The target is UPF0235 protein A2X36_14410, from unclassified Elusimicrobiota.

Target sequence: MTGVPPRIEAAVFLKLRVHPGSKKDSIAKTGPDRYEISVRAPAENGRANAACLDLLGRELGVPPRSIRLIKGGKSPSKIVEVLQR

Starting nanobody, numbered sequentially along the chain: QVQLVETGGGLVQAGGSLRLSCAASGRTSSINTMAWFRQAPGTEREFVALILSIGLTRYADSVKGRFVISRDNDKNMAYLQMNSLKSEDTAIYYCGASHSANIRLLRRSEENQYWGQGTQVTVSS

Predicted complex (target, then binder):
């Protein structure tokens, strides 16, 4: 048996439910890989998406550039990847 | 209301490997982060590795590439695979846990709410 473990860089994917144009910003973990996020930013021009990634980054203690939108750019149901770096 | 018990410590020669386990019991559903810290005599408890329930991991620079943290959420277990051990890895290893998910804050020992009693790891030259 080798003493060297496999490299650990499994992708972390999260499912988000996003509510743009809300009265306040909020974030709550709703399942093992799920968050519900409200942002004051409106949906258009990617502003809600940017605010969402900011809020998630602050929650996890990672910079927003470590979080990539994979799916759902124009949908309230989104999938993001959180980079291990 | 959460109890942590470490196992797997022992004596091992430099260059060897050891696998630590941490079992969490009690009100574990709200635990977000599990972590390993270590403390050598005359030093403060230092961060080793952490893992969030979502799978995000972080390591101290001194152990990167040699140690691997993992967890089994269904069993409320965290593991630390320690490879290429060095004499400076000798310490009591503590399992910690927190409700928080903020990986920057959780590298600080005071940000962890629950601790085990520790398990001794001794690396002989």
């Amino acid at each position: 048996m080798t003493g060297v473990p496999p490299r650990i860089e499994a992708a972390v994917f999260l499912k988000l439910r996003v509510h743009p144009g809300s009265k306040k910003d909020s974030i709550a973990k709703t399942g093992p890989d799920r968050y519900e996020i409200s942002v004051r930013a409106p949906a258009e021009n990617g502003r809600a998406n940017a605010a969402c990634l900011d809020l998630l980054g602050r929650e996890l203690g990672v910079p927003p550039r470590s979080i990539r939108l994979i799916k759902g750019g124009k949908s309230p149901s989104k999938i993001v990847e959180v980079l291990q770096r | 209301q959460v109890q942590l018990v470490e196992t797997g410590g022992g004596l091992v020669q430099a260059g060897g490997s050891l696998r630590l386990s941490c079992a969490a019991s009690g009100r574990t559903s709200s635990i977000n982060t599990m972590a390993w810290f270590r403390q050598a005599p005359g030093t403060e408890r230092e961060f080793v590795a952490l893992i969030l329930s979502i799978g995000l991991t972080r390591y101290a620079d001194s152990v990167k590439g040699r140690f691997v943290i993992s967890r089994d959420n269904d069993k409320n277990m965290a593991y630390l695979q320690m490879n290429s051990l060095k004499s400076e890895d000798t310490a009591i290893y503590y399992c910690g846990a927190s409700h928080s998910a903020n990986i920057r804050l959780l590298r600080r020992s005071e940000e962890n709410q629950y601790w085990g009693q520790g398990t001794q790891v001794t690396v002989s030259s």

Every structure and every effect on binding described here is a computer prediction, not a measurement.

Step 1 makes the replacements L56I in the binder's CDR2 and I103L in its CDR3, and predicted binding is much weaker. In the starting design, L56 rests against target V82, while I103 lies against target G61 and V62 and forms a main-chain hydrogen bond with target L60. The variant cannot be placed reliably on the target. Both swaps preserve size and hydrophobicity, so shape may matter at one or both sites. The starting design remains the template, the best design so far, on which each step builds.

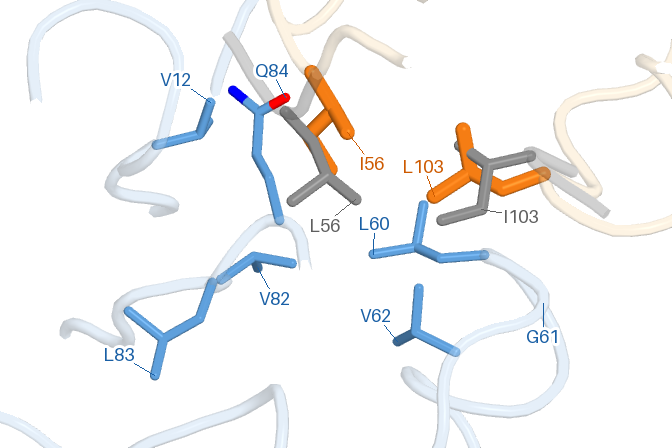
L56I and I103L near target V12, L60, G61, V62 and V82, with old side chains in gray, new ones in orange and target residues in blue. The close-ups each come from a single predicted structure, whose polar contacts are dashed; the text counts only contacts that most of the models share.

Step 2 pairs I54P in CDR2 with R104H in CDR3, and the modelled interaction gets weaker. Binder I54 sits on a hydrophobic patch formed by target V12, L14 and L60, and R104 leans on target G61. Again the variant's position is uncertain. Proline offers less reach and constrains the backbone, which could suit the patch poorly, but histidine may share the blame. Neither is kept.

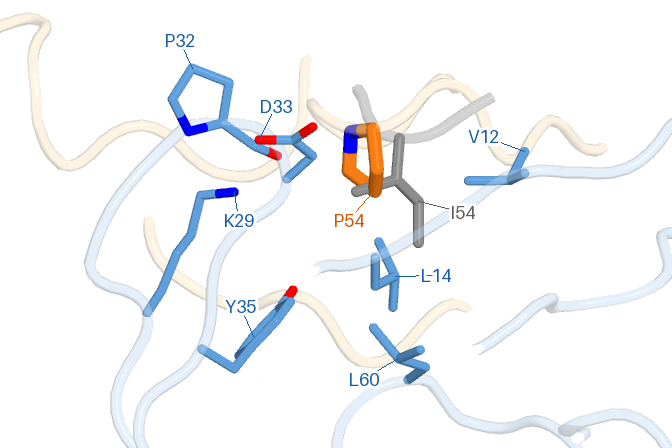
I54P with target V12, L14, L60 and nearby residues.

With S53D and T57I, both in CDR2, predicted affinity rises in step 3. The hydrogen bond from binder S53 to target K29 becomes a salt bridge, as aspartate supplies a negative charge to meet the lysine. At position 57, isoleucine preserves the backbone hydrogen bond to target Q84 and adds packing against target E9. Either change could account for the gain, and both enter the template.

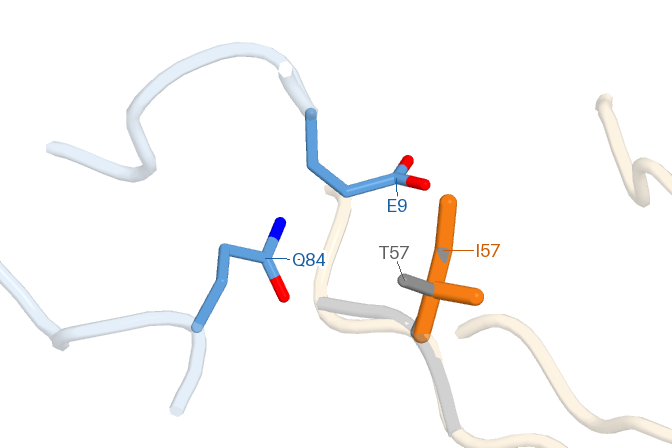
T57I beside target E9 and Q84.

Step 4 reverses a charge in CDR2 with R58E, and predicted affinity falls sharply. In the template, the binder's R58 only grazes target V62, L83 and Q84, and glutamate finds no stable partner. Binder L56 gains contact with target Q84, but G55 loses its backbone hydrogen bond to that residue. The arginine may therefore help position the loop, despite its light contact, and it stays.

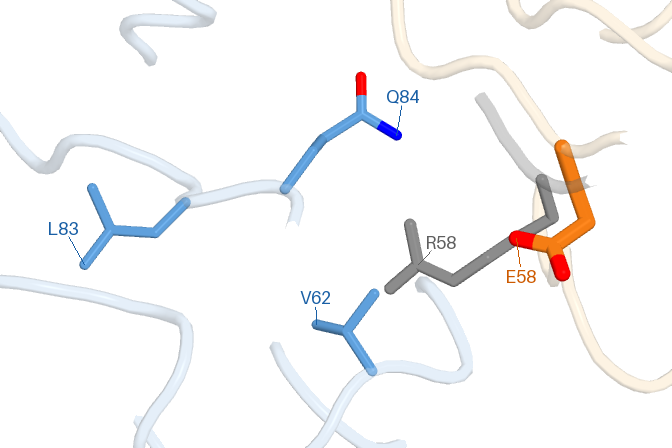
Binder R58E near target V62, L83 and Q84.

In step 5, L56G removes a CDR2 side chain, and the modelled interaction gets far weaker. The template's leucine nestles against target V12 and V82, whereas the glycine variant has no dependable binding position. Glycine cannot cover these valines and also makes the loop more flexible. This single replacement suggests that leucine's hydrophobic bulk matters, and L56 is retained.

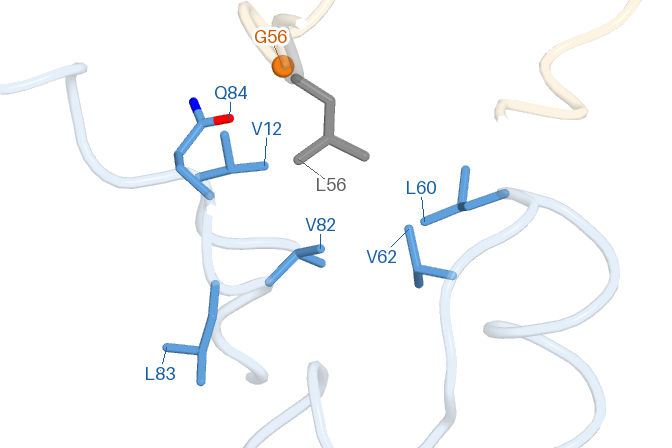
L56G, overlaid on the earlier design's pose, with target V12, V82 and their neighbours.

Step 6 introduces T33A in CDR1, and predicted binding is stronger. Neither threonine nor alanine makes lasting contact with the target. The differences appear in CDR3, where binder N102 now packs against target L60 and R104 forms a hydrogen bond to the backbone of target G61. A smaller residue at 33 may let the neighbouring loop settle more favorably, an indirect effect. A33 joins the template.

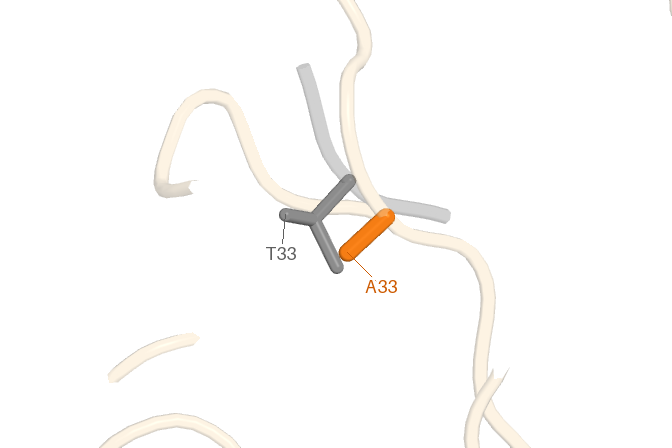
T33A, with no target residue close enough to be drawn.

For N32D in CDR1 together with R104S in CDR3, step 7 gives a fall in predicted affinity. Binder N32 only brushes target K29, and aspartate forms a salt bridge with it. Serine reproduces arginine's packing and hydrogen bond at target G61, but binder N102 loses its packing against target L60. Since D53 already pairs with K29, another acid may add little, although the two replacements cannot be judged separately. Both are dropped.

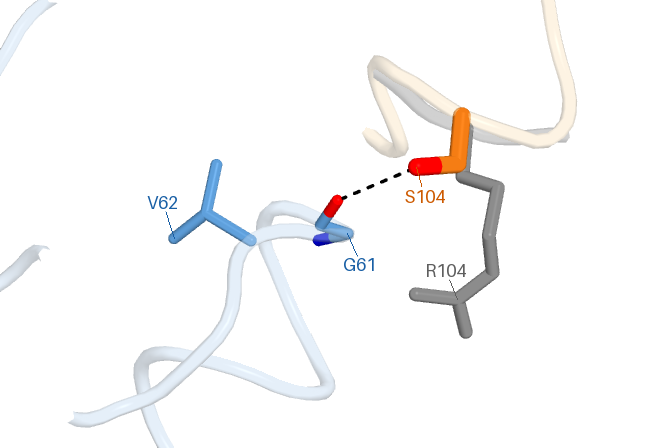
R104S next to target G61 and V62.

Step 8 tries D53T in CDR2, and predicted binding is essentially unchanged. The salt bridge to target K29 gives way to a hydrogen bond, and binder R104 loses its hydrogen bond to target G61. A small polar partner for the lysine seems sufficient, even without a charge, which cautions against crediting step 3 to the salt bridge alone. The template keeps D53.

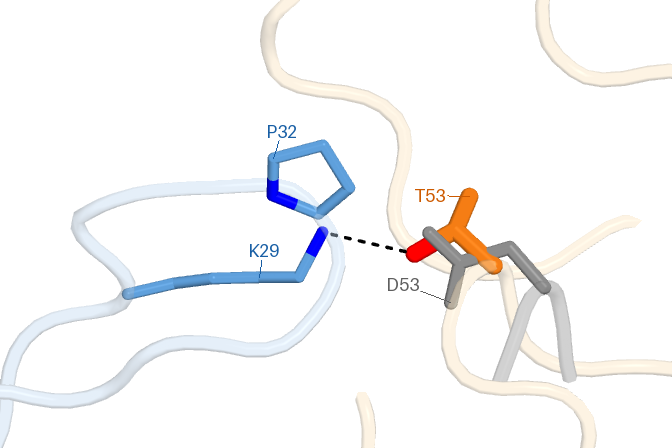
D53T with target K29 and P32.

The replacement in step 9 is N102S in CDR3, and predicted binding is much weaker. Asparagine forms a hydrogen bond to the backbone of the target's R58 and lies against target L60, at the end of a helix. Serine makes only glancing contact with target E59, L60 and G61. It is also polar, but probably too short to do the work of the amide, so N102 stays.

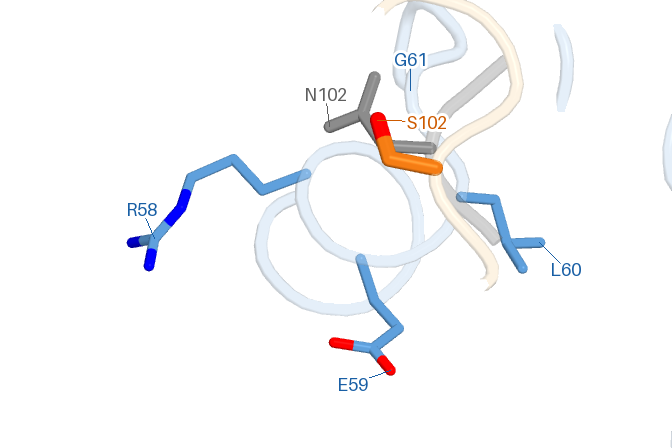
N102S beside target R58, E59, L60 and G61.

Step 10 places an aromatic ring in CDR3 with I103Y, and predicted affinity falls steeply. Like isoleucine, tyrosine makes the main-chain hydrogen bond with target L60 and touches target V62. The losses lie elsewhere: binder N102 no longer packs against target L60, and framework residue V68 parts from target R7. The bulky ring may shift how the whole nanobody sits. It is not carried forward.

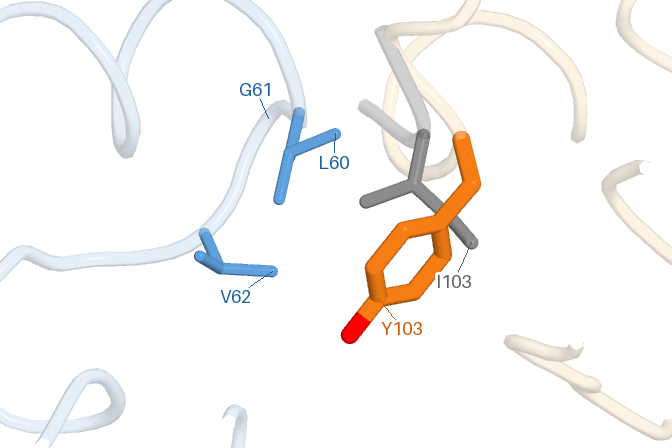
I103Y with target L60, G61 and V62.

When step 11 combines N32E in CDR1 with I57E in CDR2, the modelled interaction gets weaker. Binder E32 turns a marginal contact with target K29 into packing and a salt bridge. E57 keeps the backbone hydrogen bond to target Q84 and pairs with target R7, but also comes close to the negative charge of target E9. Meanwhile, binder N102 loses its packing on target L60, and R104 its hydrogen bond to target G61. Repulsion and these CDR3 losses may outweigh the new salt bridges. The template is unchanged.

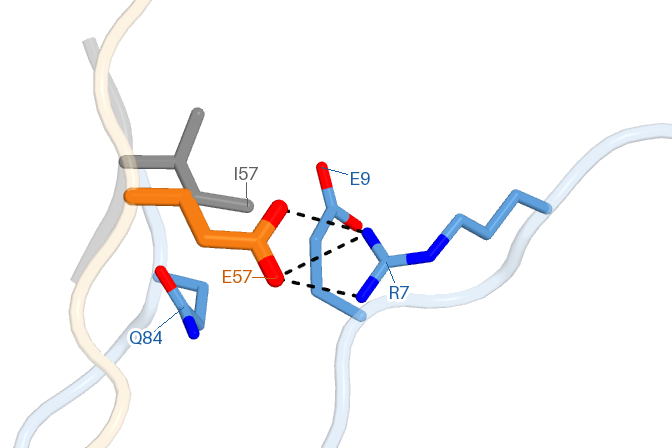
I57E near target R7, E9 and Q84.

Step 12 shortens a CDR3 side chain with I103V, and predicted affinity rises. Valine preserves the main-chain hydrogen bond with target L60 but gives up the packing against target V62. Binder I57 regains contact with target E9, while L56 loses target V12 and R104 loses its contacts with target G61. These changes do not readily explain the gain. Taken with the tyrosine result, it suggests that a compact side chain fits best here. V103 becomes part of the template.

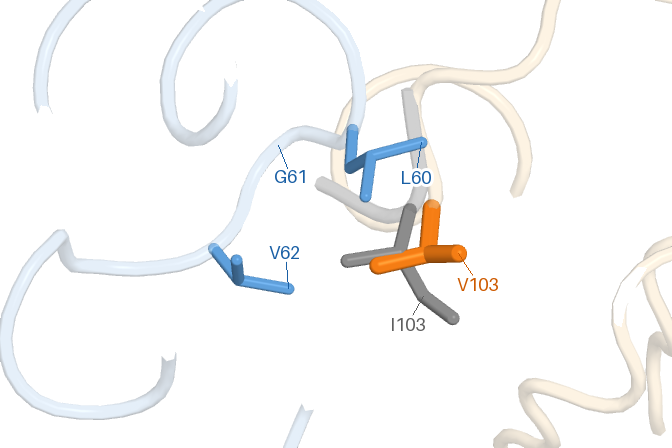
I103V with target L60, G61 and V62.

In step 13, L52N puts a polar residue into CDR2, and predicted binding is weaker. Leucine makes only slight contact with target L60, and asparagine has no consistent contact with the target, though binder L56 now reaches L60. So small a direct loss hints that leucine may instead support the loop's shape. It remains in place.

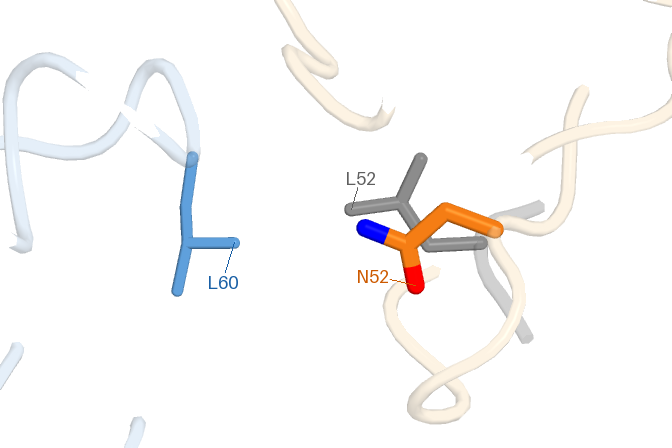
L52N near target L60.

Step 14 tests L52A at the same site, and the modelled interaction again gets weaker. Alanine also loses the light touch on target L60. Binder N32 gains packing against target K29 and L56 against target V12, while I57 separates from target E9. Because both a polar and a small nonpolar substitute do worse, the position probably needs leucine's combination of size and hydrophobicity. The template keeps L52.

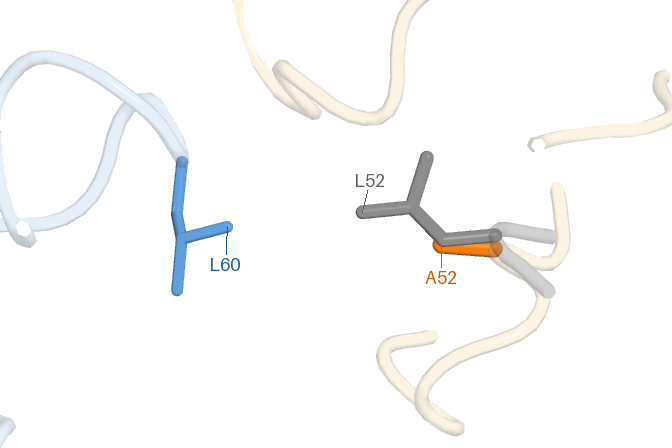
L52A near target L60.

Step 15 joins the reversion I57T in CDR2 to A101L in CDR3, and predicted affinity falls. Threonine retains the backbone hydrogen bond to target Q84 but loses the packing against target E9. Where binder A101 skims target E59 and L60, leucine lies against target K29 and Y35, and binder N32 also comes to rest on K29. The result is consistent with a preference for isoleucine at 57, but the larger residue at 101 could equally be responsible. Neither replacement is adopted.

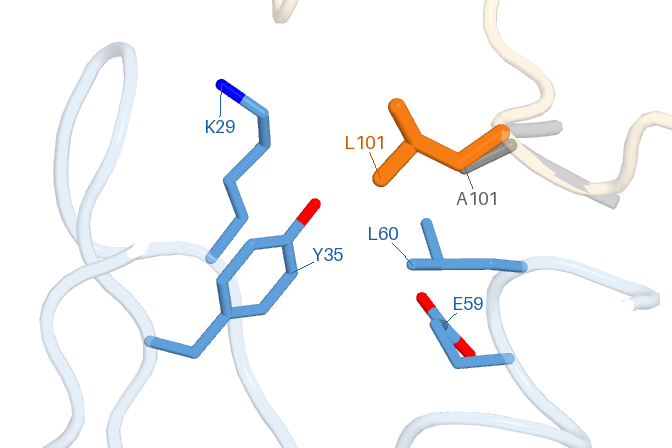
A101L among target K29, Y35, E59 and L60.

With G55S in CDR2, step 16 yields weaker predicted binding. The backbone hydrogen bond from this position to target Q84 survives, but binder I57 loses its packing against target E9. Glycine permits backbone angles that other residues disfavor, so serine may strain the turn and displace nearby residues. G55 is retained.

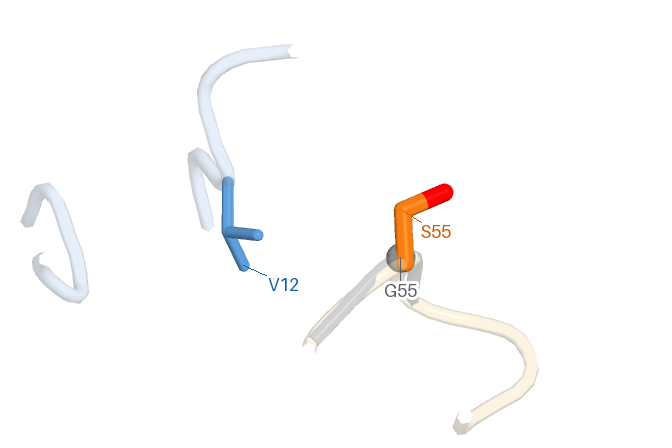
G55S near target V12.

Step 17 makes the CDR2 replacement D53Y, and the modelled interaction gets far weaker. Tyrosine packs against target P32 instead of pairing with target K29. Binder I54 loses its contact with target L60, although R104 regains target G61. Since threonine is tolerated here, the missing charge alone is an unlikely cause. More plausibly, the large ring abandons the polar link to the lysine and disturbs the adjacent hydrophobic contact. D53 stays.

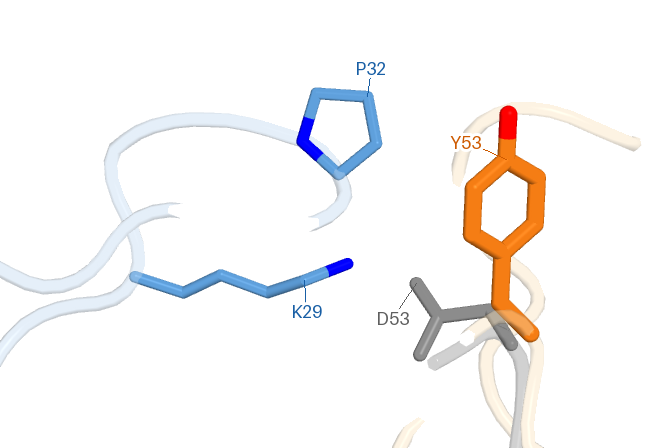
D53Y with target K29 and P32.

The best design overall is the template from step 12, carrying T33A, S53D, T57I and I103V. Its predicted binding is much stronger than that of the starting nanobody, and its interface is modelled with confidence.

Final sequence: QVQLVETGGGLVQAGGSLRLSCAASGRTSSINAMAWFRQAPGTEREFVALILDIGLIRYADSVKGRFVISRDNDKNMAYLQMNSLKSEDTAIYYCGASHSANVRLLRRSEENQYWGQGTQVTVSS

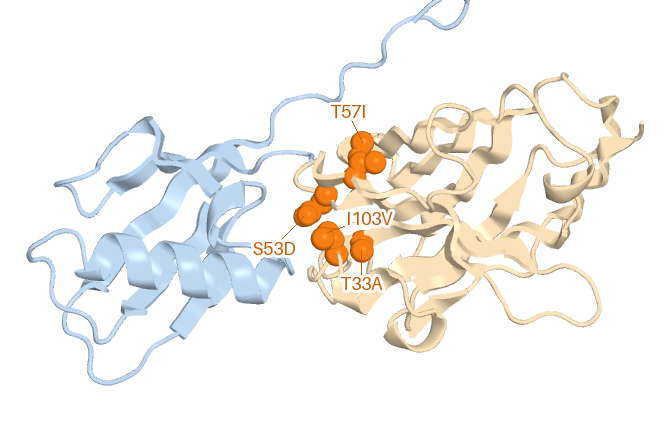
The final complex, with the target in pale blue, the binder in pale orange and the side chains that differ from the start as orange spheres.

For this target, the predictions favor a hydrophobic CDR2 surface bordered by polar links. Binder I54 covers target V12, L14 and L60, and L56 covers target V82. Position 53 needs a small polar partner for target K29, either aspartate or threonine. Glycine at 55 and isoleucine at 57 make backbone hydrogen bonds to target Q84, with the isoleucine also lying against target E9, while framework V68 meets target R7. In CDR3, the preferred residues are asparagine at 102, which reaches the backbone of target R58, and a compact valine at 103, whose main chain pairs with target L60. Binder A33, L52 and R58 are also favored, despite having little or no direct contact.

The predictions argue against tyrosine at binder positions 53 and 103, shorter side chains at 52, 56 and 102, serine at 55 and glutamate at 58. Acids at 32 and 57, proline at 54 and leucine at 101 are doubtful too, though each appears only alongside another replacement. Extra salt bridges or packing do not guarantee higher predicted affinity, and the designs that fare best keep both loops seated around target L60 and Q84.